The target is a STAS/SEC14 domain-containing protein from Hyphomicrobiales, and the sequence here may cover just one domain of it. The site of interest takes in an exposed stretch of strand, the loop that follows it and the end of a nearby helix.

Target sequence: MTLVYVTRDENGVIKGVFAGRQEIAQEAIDDLAEEVQAFLHPQASVSFVSARQFKLHLLASGLIDAVDVWVAQKPREVQIAYEYSGIFVKDSPMILAGFAAMGFSGSQIDAFFEAASKI

Starting design, a 69-residue minibinder: SPKRYLQITRDEETGEFYANVSLEPLYGYPNLVEIFEIVDGKLKPVAKIKDDEKELEKAREVAEEFLKQ

Predicted structure:
Amino acid sequence: MTLVYVTRDENGVIKGVFAGRQEIAQEAIDDLAEEVQAFLHPQASVSFVSARQFKLHLLASGLIDAVDVWVAQKPREVQIAYEYSGIFVKDSPMILAGFAAMGFSGSQIDAFFEAASKI
Amino acid sequence: SPKRYLQITRDEETGEFYANVSLEPLYGYPNLVEIFEIVDGKLKPVAKIKDDEKELEKAREVAEEFLKQ
């Protein structure tokens, strides 16, 4: 076990990782802890995918029927955007609202777009 | 993603080099050799604290090795 020293923001999220104890970083933690590794090596974030990539990944993830039902209950503008858009942007209001309705966290949304980008 | 900074330090007793990662440059951090900003997966020099060419070359090697992980 190799120890590193961390400092956290007001929400308890790591904002610094140091090899030695510092005045601002007194908490020792295993360097292999998930939160330490995530801070040291953040994943690149995909910001958009094609409609094909998005819908094929919905299908592969078993989500496409639930998403179809959700979209059918939305205003016509959302239905048109879902059916006819050529790209889907991760941070768009429709995408954020849809994933929130499915109970996804921001990190789960990031992972979804990353996986879809490879199709 | 927020900007990340590497404080490359050299331990006075062992001579070992370390990478210390933060969300802001720490100019007062002990035993500093060089500070880098990580921008789009690449290093941007921010400050050269030491003036020894061999130490600065090693600091860049350590910073680059950190990025490969």

On the target, the strand runs from Lys15 to Phe18 and leads into a loop holding Ala19, Gly20, Gln22 and Ile24. The helix contributes Ala38, Phe39 and Leu40, followed by His41 and Pro42. All structures and binding effects described here are predicted by computation, with no experimental measurements behind them.

Mutations are always in the binder, and each round is made on the best design so far and compared with it. At first that is the starting design, which cannot be placed on the target with confidence.

Round 1 makes S22M in the binder's second strand, and the variant is predicted to bind worse. Methionine is longer and greasier than serine, but neither design has a reliable placement, so there are no contacts to explain the difference.

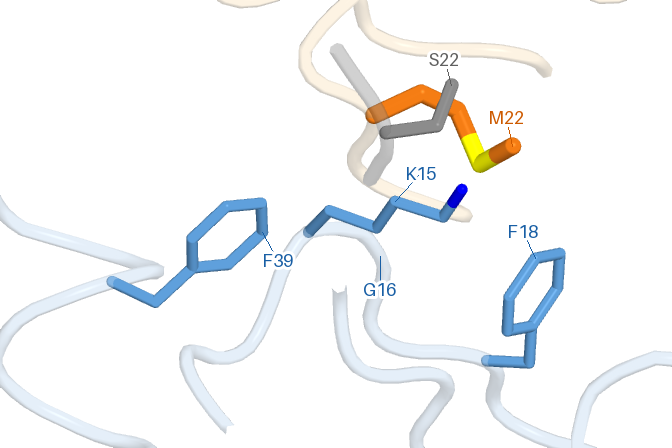
S22M near target Lys15, Gly16, Phe18 and Phe39, with the old side chain in gray, the new one in orange and target residues in blue. Each close-up shows one of several predicted models, with close polar atoms joined by dashes; the text goes by what most predictions agree on, which may be fewer bonds.

In round 2, L26G and F66D together are predicted to destabilize the complex. They strip a hydrophobic side chain from a binder loop and replace an aromatic ring in its helix with a charge. The binding mode remains uncertain, and the two effects cannot be separated.

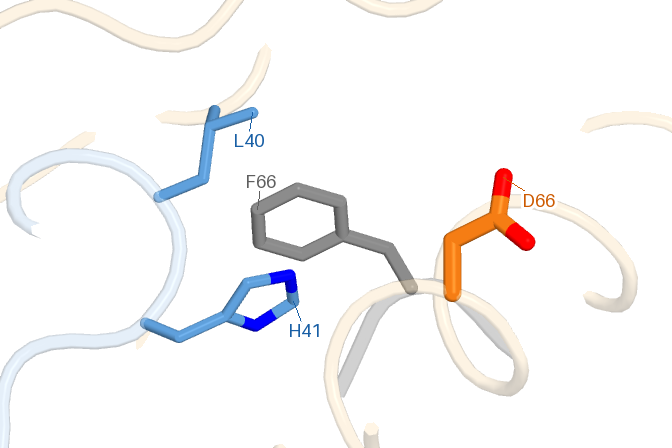
F66D with target Leu40 and His41.

Round 3 pairs Y18F with L26I, and predicted binding stays about the same. Both are conservative, removing a hydroxyl in the second strand and moving a side-chain branch in the loop. The binder still has no dependable position, and the starting design is kept.

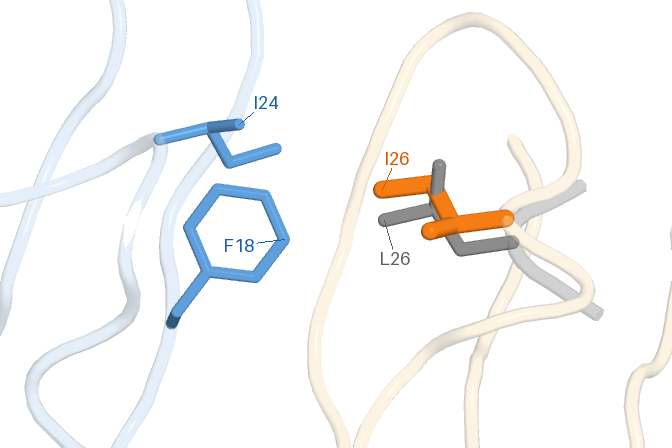
L26I with target Phe18 and Ile24.

With V21A, in round 4, the design is predicted to bind worse. Alanine offers less nonpolar surface than valine and is less suited to a strand. Either could matter, though the modelled complex is too uncertain to say.

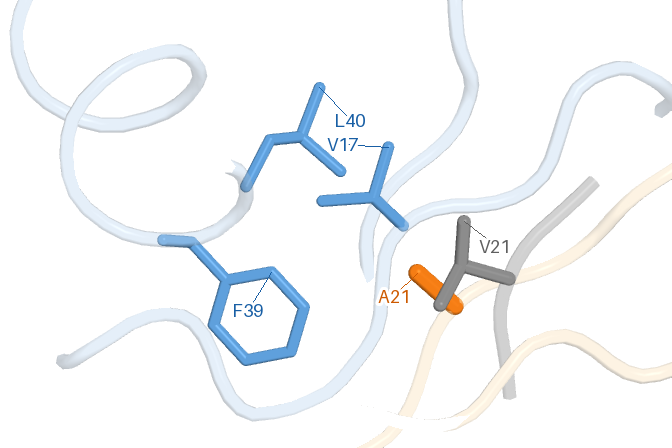
V21A with target Val17, Phe39 and Leu40.

Round 5 tries R4W, which is predicted to destabilize the complex. A flexible, positively charged side chain in the binder's first strand becomes a bulky aromatic one. Again no trustworthy interface emerges to account for the result.

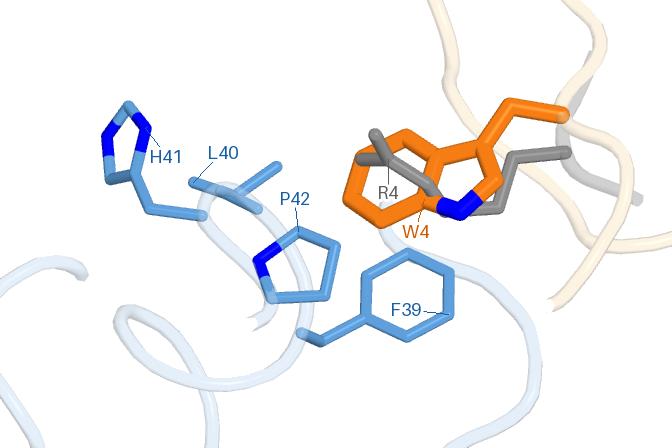
R4W beside target Phe39, Leu40, His41 and Pro42.

Round 6 makes Y29L, and the design is predicted to bind better. It now takes up a well-defined position, with Leu29, in a binder loop, resting against target Phe18 and Gln22. A compact aliphatic side chain probably fits beside the phenylalanine ring more easily than tyrosine does.

In this model, binder Val21 and Leu23 form backbone hydrogen bonds with target Val17 and Lys15, respectively, in the manner of paired strands. Binder Arg4 and Phe66 lie near the end of the target's helix. Y29L is carried forward in the new best design so far.

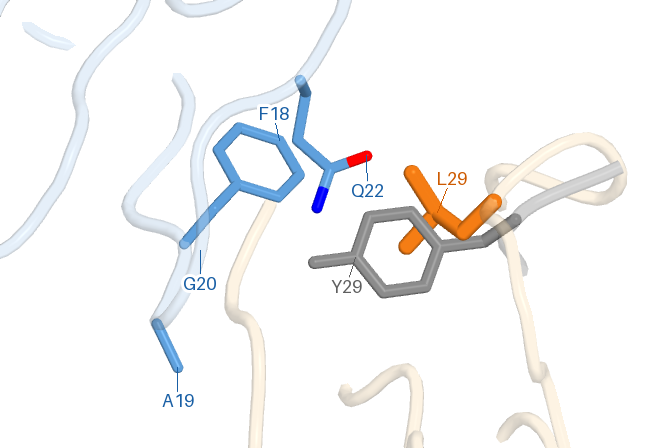
Y29L with target Phe18, Ala19, Gly20 and Gln22.

L29D, in round 7, is predicted to bind worse. The aspartate forms a hydrogen bond to target Gln22 but gives up leucine's packing against that residue and Phe18. Binder Leu26 also picks up a contact with target Ile24. The likely lesson is that a polar bond here does not make up for uncovering the aromatic ring.

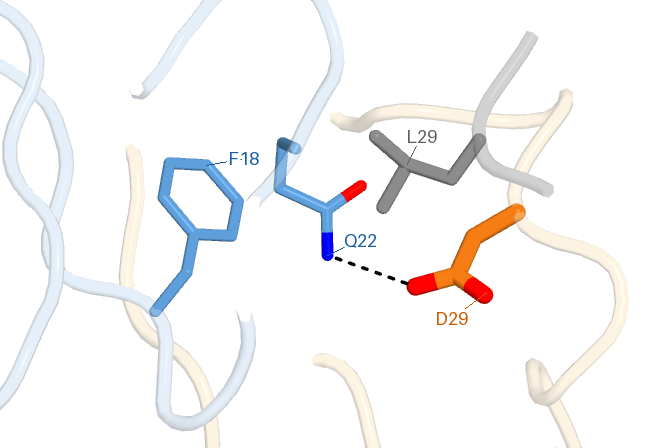
L29D with target Phe18 and Gln22.

Round 8 tries L29W and is predicted to destabilize the complex severely. Where leucine sits against target Phe18 and Gln22, the tryptophan variant has no clear binding mode at all. Together with the original tyrosine, this suggests that the spot has little room for a large, rigid ring.

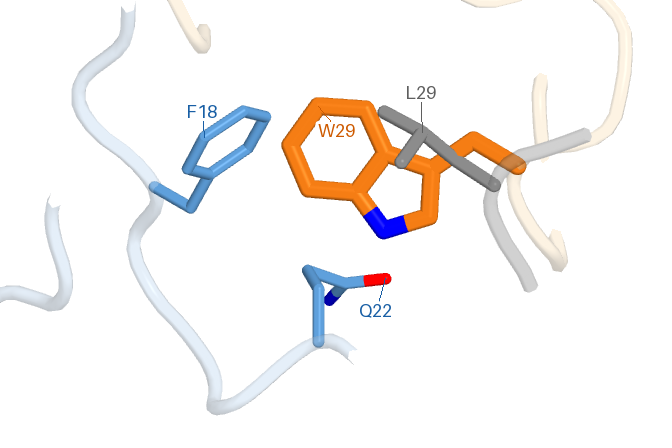
L29W with target Phe18 and Gln22.

In round 9, Y18I gives a design predicted to bind far worse. Binder Tyr18 lies against target Ala19, and with isoleucine the binder can no longer be placed reliably. A flat ring may cover this small residue better than a shorter, branched side chain. That would fit round 3, although the phenylalanine there comes with another mutation and an uncertain interface.

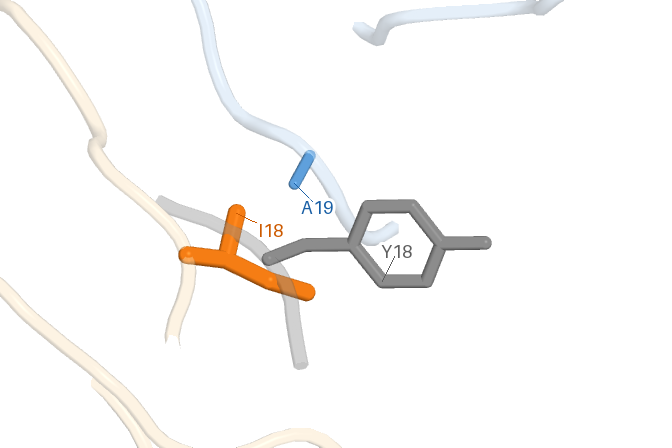
Y18I with target Ala19.

Round 10 combines R4K and F66Y, and the pair is predicted to destabilize the complex greatly. Before the change, binder Arg4 donates a hydrogen bond to the backbone of target Leu40 and leans on Pro42, while binder Phe66 contacts target Leu40 and His41. Afterward the placement is uncertain. Lysine keeps the charge but lacks arginine's flat, hydrogen-bonding guanidinium group, and tyrosine adds a polar hydroxyl. Either could be responsible.

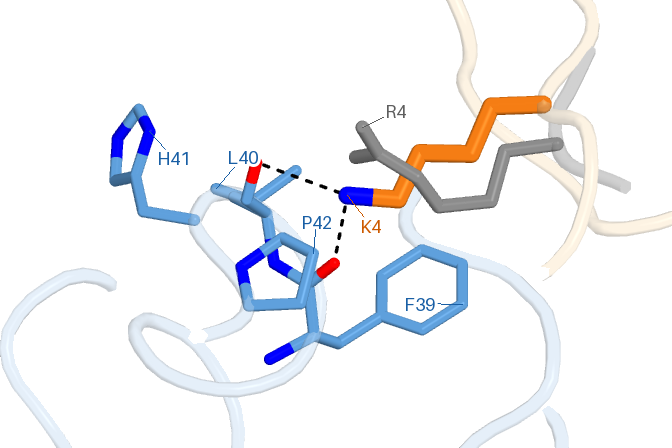
R4K beside target Phe39, Leu40, His41 and Pro42.

With L23M and F66L, round 11 is predicted to bind much worse. Binder Leu23 ordinarily pairs with the backbone of target Lys15 and nestles against Lys15 and Phe39, and Phe66 covers target Leu40 and His41. The variant has no settled position. Both replacements are hydrophobic, so shape may be the issue, at one site or both.

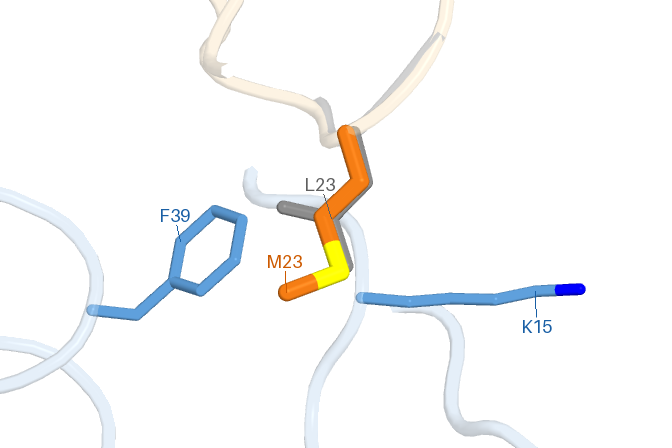
L23M near target Lys15 and Phe39, with the variant overlaid on the earlier design's pose.

Round 12 brings S22Y and Q69H, which are predicted to destabilize the complex sharply. Binder Ser22 only grazes target Lys15, Gly16 and Phe39, and the terminal Gln69 rests on target His41. No reliable arrangement survives the change. Tyrosine might crowd the paired strands, but the histidine cannot be ruled out.

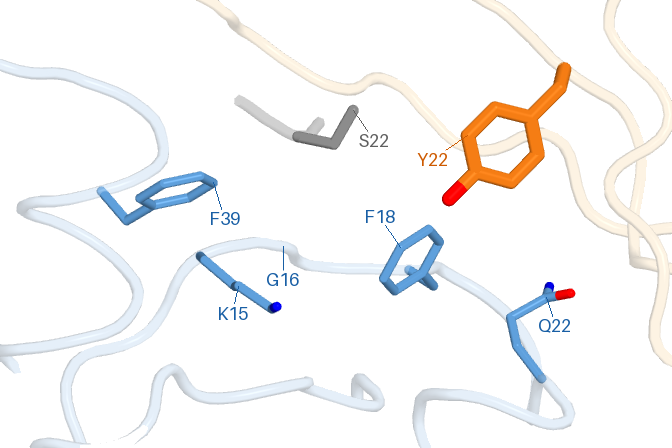
S22Y near target Lys15, Gly16, Phe18, Gln22 and Phe39, with the variant superimposed on the earlier design's pose.

In round 13, V21A returns alongside L23F, and the design is predicted to bind far worse. Both original residues bond to the target strand through their backbones and touch target Phe39, with Val21 also reaching Leu40. Shrinking one and enlarging the other leaves the binding mode unresolved. V21A is also unfavorable alone in round 4, but its share of this loss is unknown.

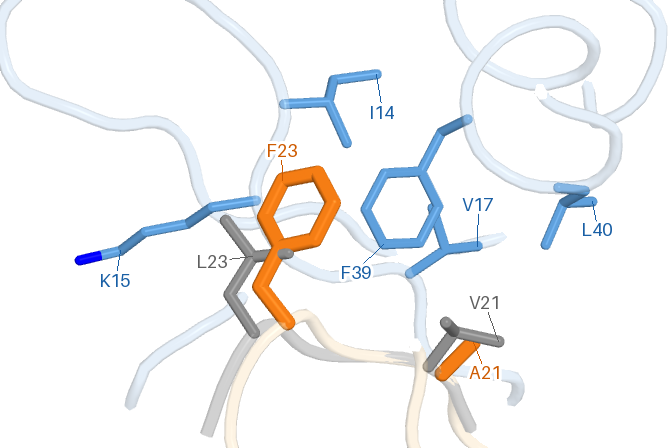
V21A and L23F with target Ile14, Lys15, Val17, Phe39 and Leu40.

Round 14 makes V21M, which is predicted to stabilize the complex. Methionine keeps valine's backbone hydrogen bond to target Val17 and its packing on Phe39 and Leu40. Nearby, binder Arg4 settles against target Phe39 and loses its bond to the Leu40 backbone, while binder Phe66 and Gln69 let go of target His41. Since position 21 keeps the same partners, the longer side chain may simply fill this hydrophobic patch more fully, which also fits the poor showing of alanine. V21M joins Y29L in the best design so far.

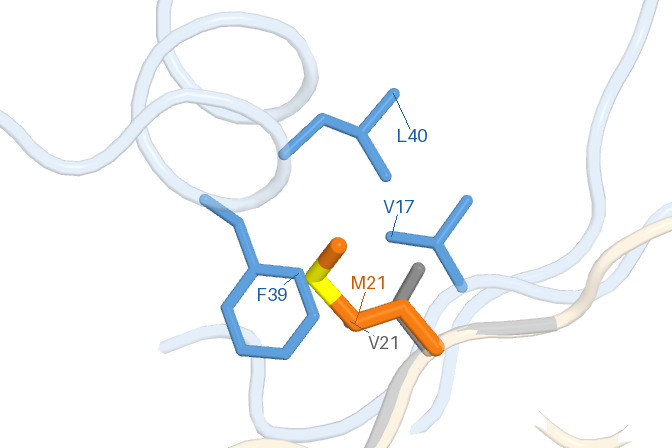
V21M with target Val17, Phe39 and Leu40.

S22M is tried again in round 15, and this design is predicted to bind worse. Serine's faint contacts with target Lys15, Gly16 and Phe39 give way to methionine packing on Phe18, and binder Leu26 reaches target Ile24. These added contacts do not explain the decline, and they show that more contact need not mean better predicted binding.

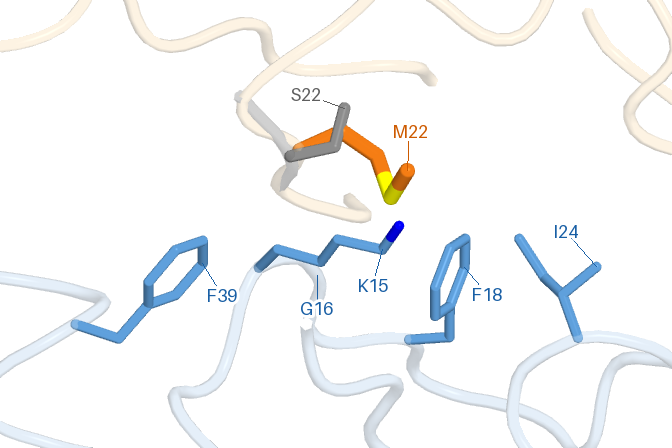
S22M near target Lys15, Gly16, Phe18, Ile24 and Phe39, with the old binder overlaid on the new pose.

Round 16 introduces L23D and V46L, and together they are predicted to stabilize the complex. Like leucine, Asp23 bonds to the backbone of target Lys15 and lies against Lys15 and Phe39. The neighboring binder residue, Glu24, now forms a salt bridge with that lysine. Binder Pro2 also meets target Pro42, while Leu29 loses touch with target Gln22.

An acidic loop plausibly suits the positive lysine. Position 46, in the binder's fourth strand, has no lasting target contact before or after, but it could act through the fold, so neither mutation gets sole credit. Both are carried forward.

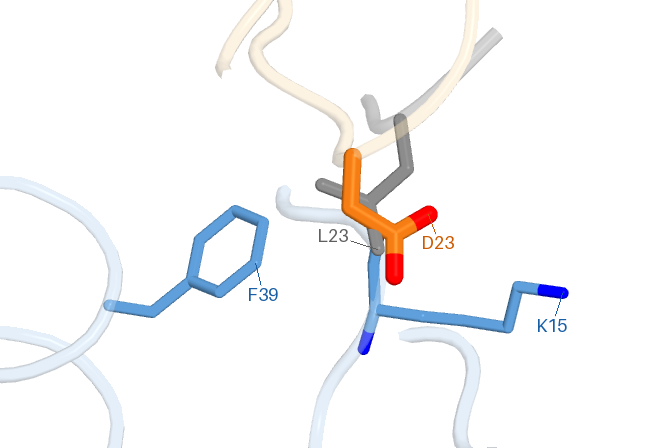
L23D with target Lys15 and Phe39.

In round 17, A19E with D23V is predicted to bind much worse. Binder position 19 only brushes target Ala19, as either alanine or glutamate. Val23 retains the backbone bond to target Lys15 and the packing on Lys15 and Phe39, yet the Glu24 salt bridge disappears, as does binder Phe66's contact with target Leu40. Losing the charge pairing may contribute, though the new glutamate could carry its own cost.

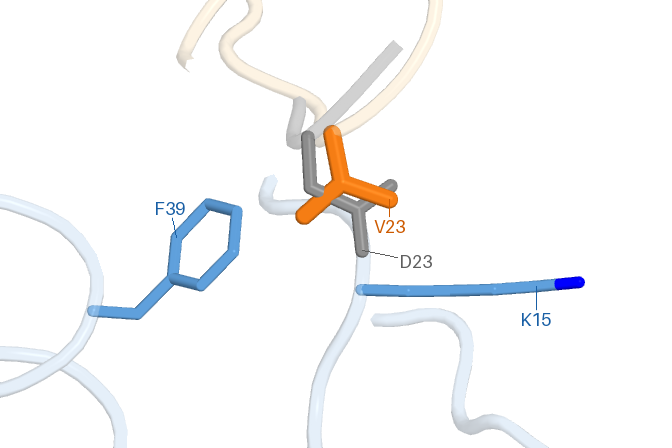
D23V with target Lys15 and Phe39.

Round 18 couples Q7L with S22M, and the resulting design is predicted to bind better. Met22 lies across target Gly16 and Phe18, where serine makes only glancing contact with the strand and Phe39. Glycine has no side chain, which may leave room for the methionine. Binder Leu29 regains target Gln22, while Leu26 leaves target Phe18 and Phe66 leaves target Leu40.

Position 7, in the binder's first strand, makes no steady target contact in either form. Because S22M is unfavorable alone in rounds 1 and 15, the gain may come from Leu7, from the combination, or from the mutations adopted in round 16. Both changes enter the best design so far.

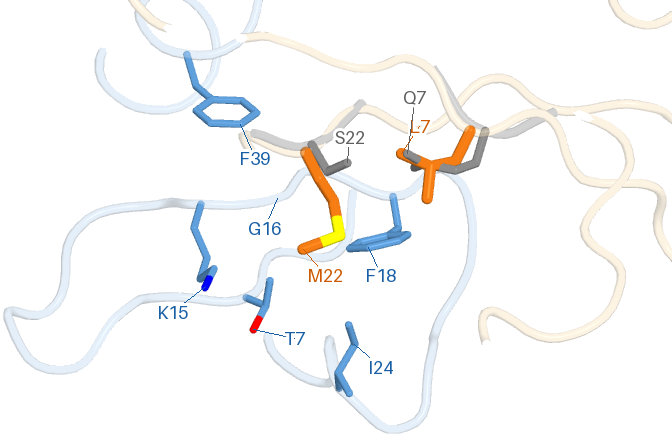
S22M and Q7L with target Thr7, Lys15, Gly16, Phe18, Ile24 and Phe39.

Round 19 makes D23V and L29M, a pair predicted to destabilize the complex. Val23 again keeps the aspartate's contacts, and Met29 holds target Phe18 but not Gln22. Binder Met22 gains target Lys15 and Leu26 returns to target Phe18, but binder Pro2 leaves target Pro42 and the Glu24 salt bridge breaks. That bridge is lost in both D23V variants, hinting that Asp23 helps position it, although neither tests the mutation alone.

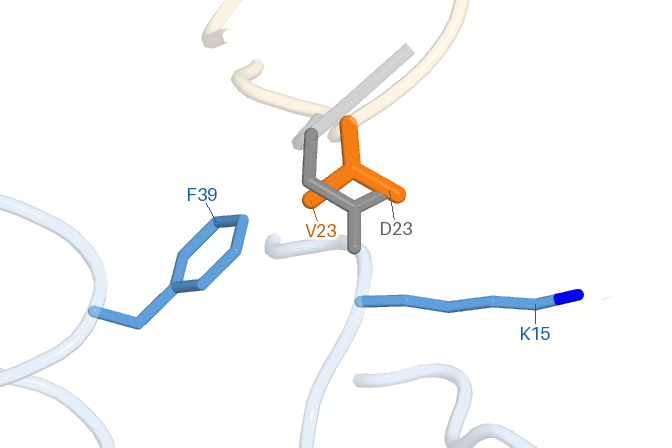
D23V beside target Lys15 and Phe39.

The best design overall is the one from round 18, carrying Q7L, V21M, S22M, L23D, Y29L and V46L. It is predicted to bind far better than the starting design, and its interface is modelled with confidence.

Final sequence: SPKRYLLITRDEETGEFYANMMDEPLYGLPNLVEIFEIVDGKLKPLAKIKDDEKELEKAREVAEEFLKQ

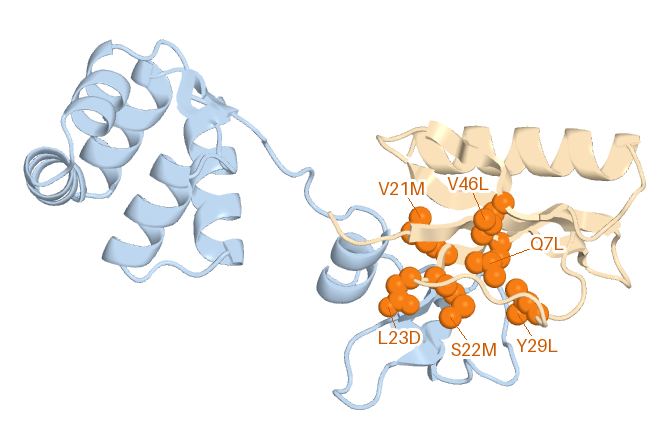
The whole final complex, with the target in pale blue, the binder in pale orange and side chains that differ from the start as orange spheres.

For this target, the predictions favor a binder that pairs with the exposed strand, using the backbones of positions 21 and 23 to bond to target Val17 and Lys15. Binder Asn20 adds a hydrogen bond to the backbone of target Ala19 and packs on Phe18. The clearest side-chain preferences, each isolated by a single mutation, are a long hydrophobic methionine at 21 against target Phe39 and Leu40, a compact leucine at 29 against target Phe18 and Gln22, and tyrosine over isoleucine at 18, beside target Ala19.

With less certainty, they favor acidic residues at binder positions 23 and 24 next to target Lys15. They also support keeping Arg4, which in the final model bonds to the backbone of target Phe39 and packs on Phe39 and Pro42, with binder Pro2 also touching Pro42. Methionine at 22, over target Gly16 and Phe18, is favored only in the company of the other final mutations.

The predictions disfavor large aromatics or aspartate at 29, alanine at 21 and tryptophan at 4, and more tentatively valine at 23. Extra contact with target Ile24 shows no predicted benefit, and contacts from the binder's C-terminal end to target Leu40 and His41 appear dispensable.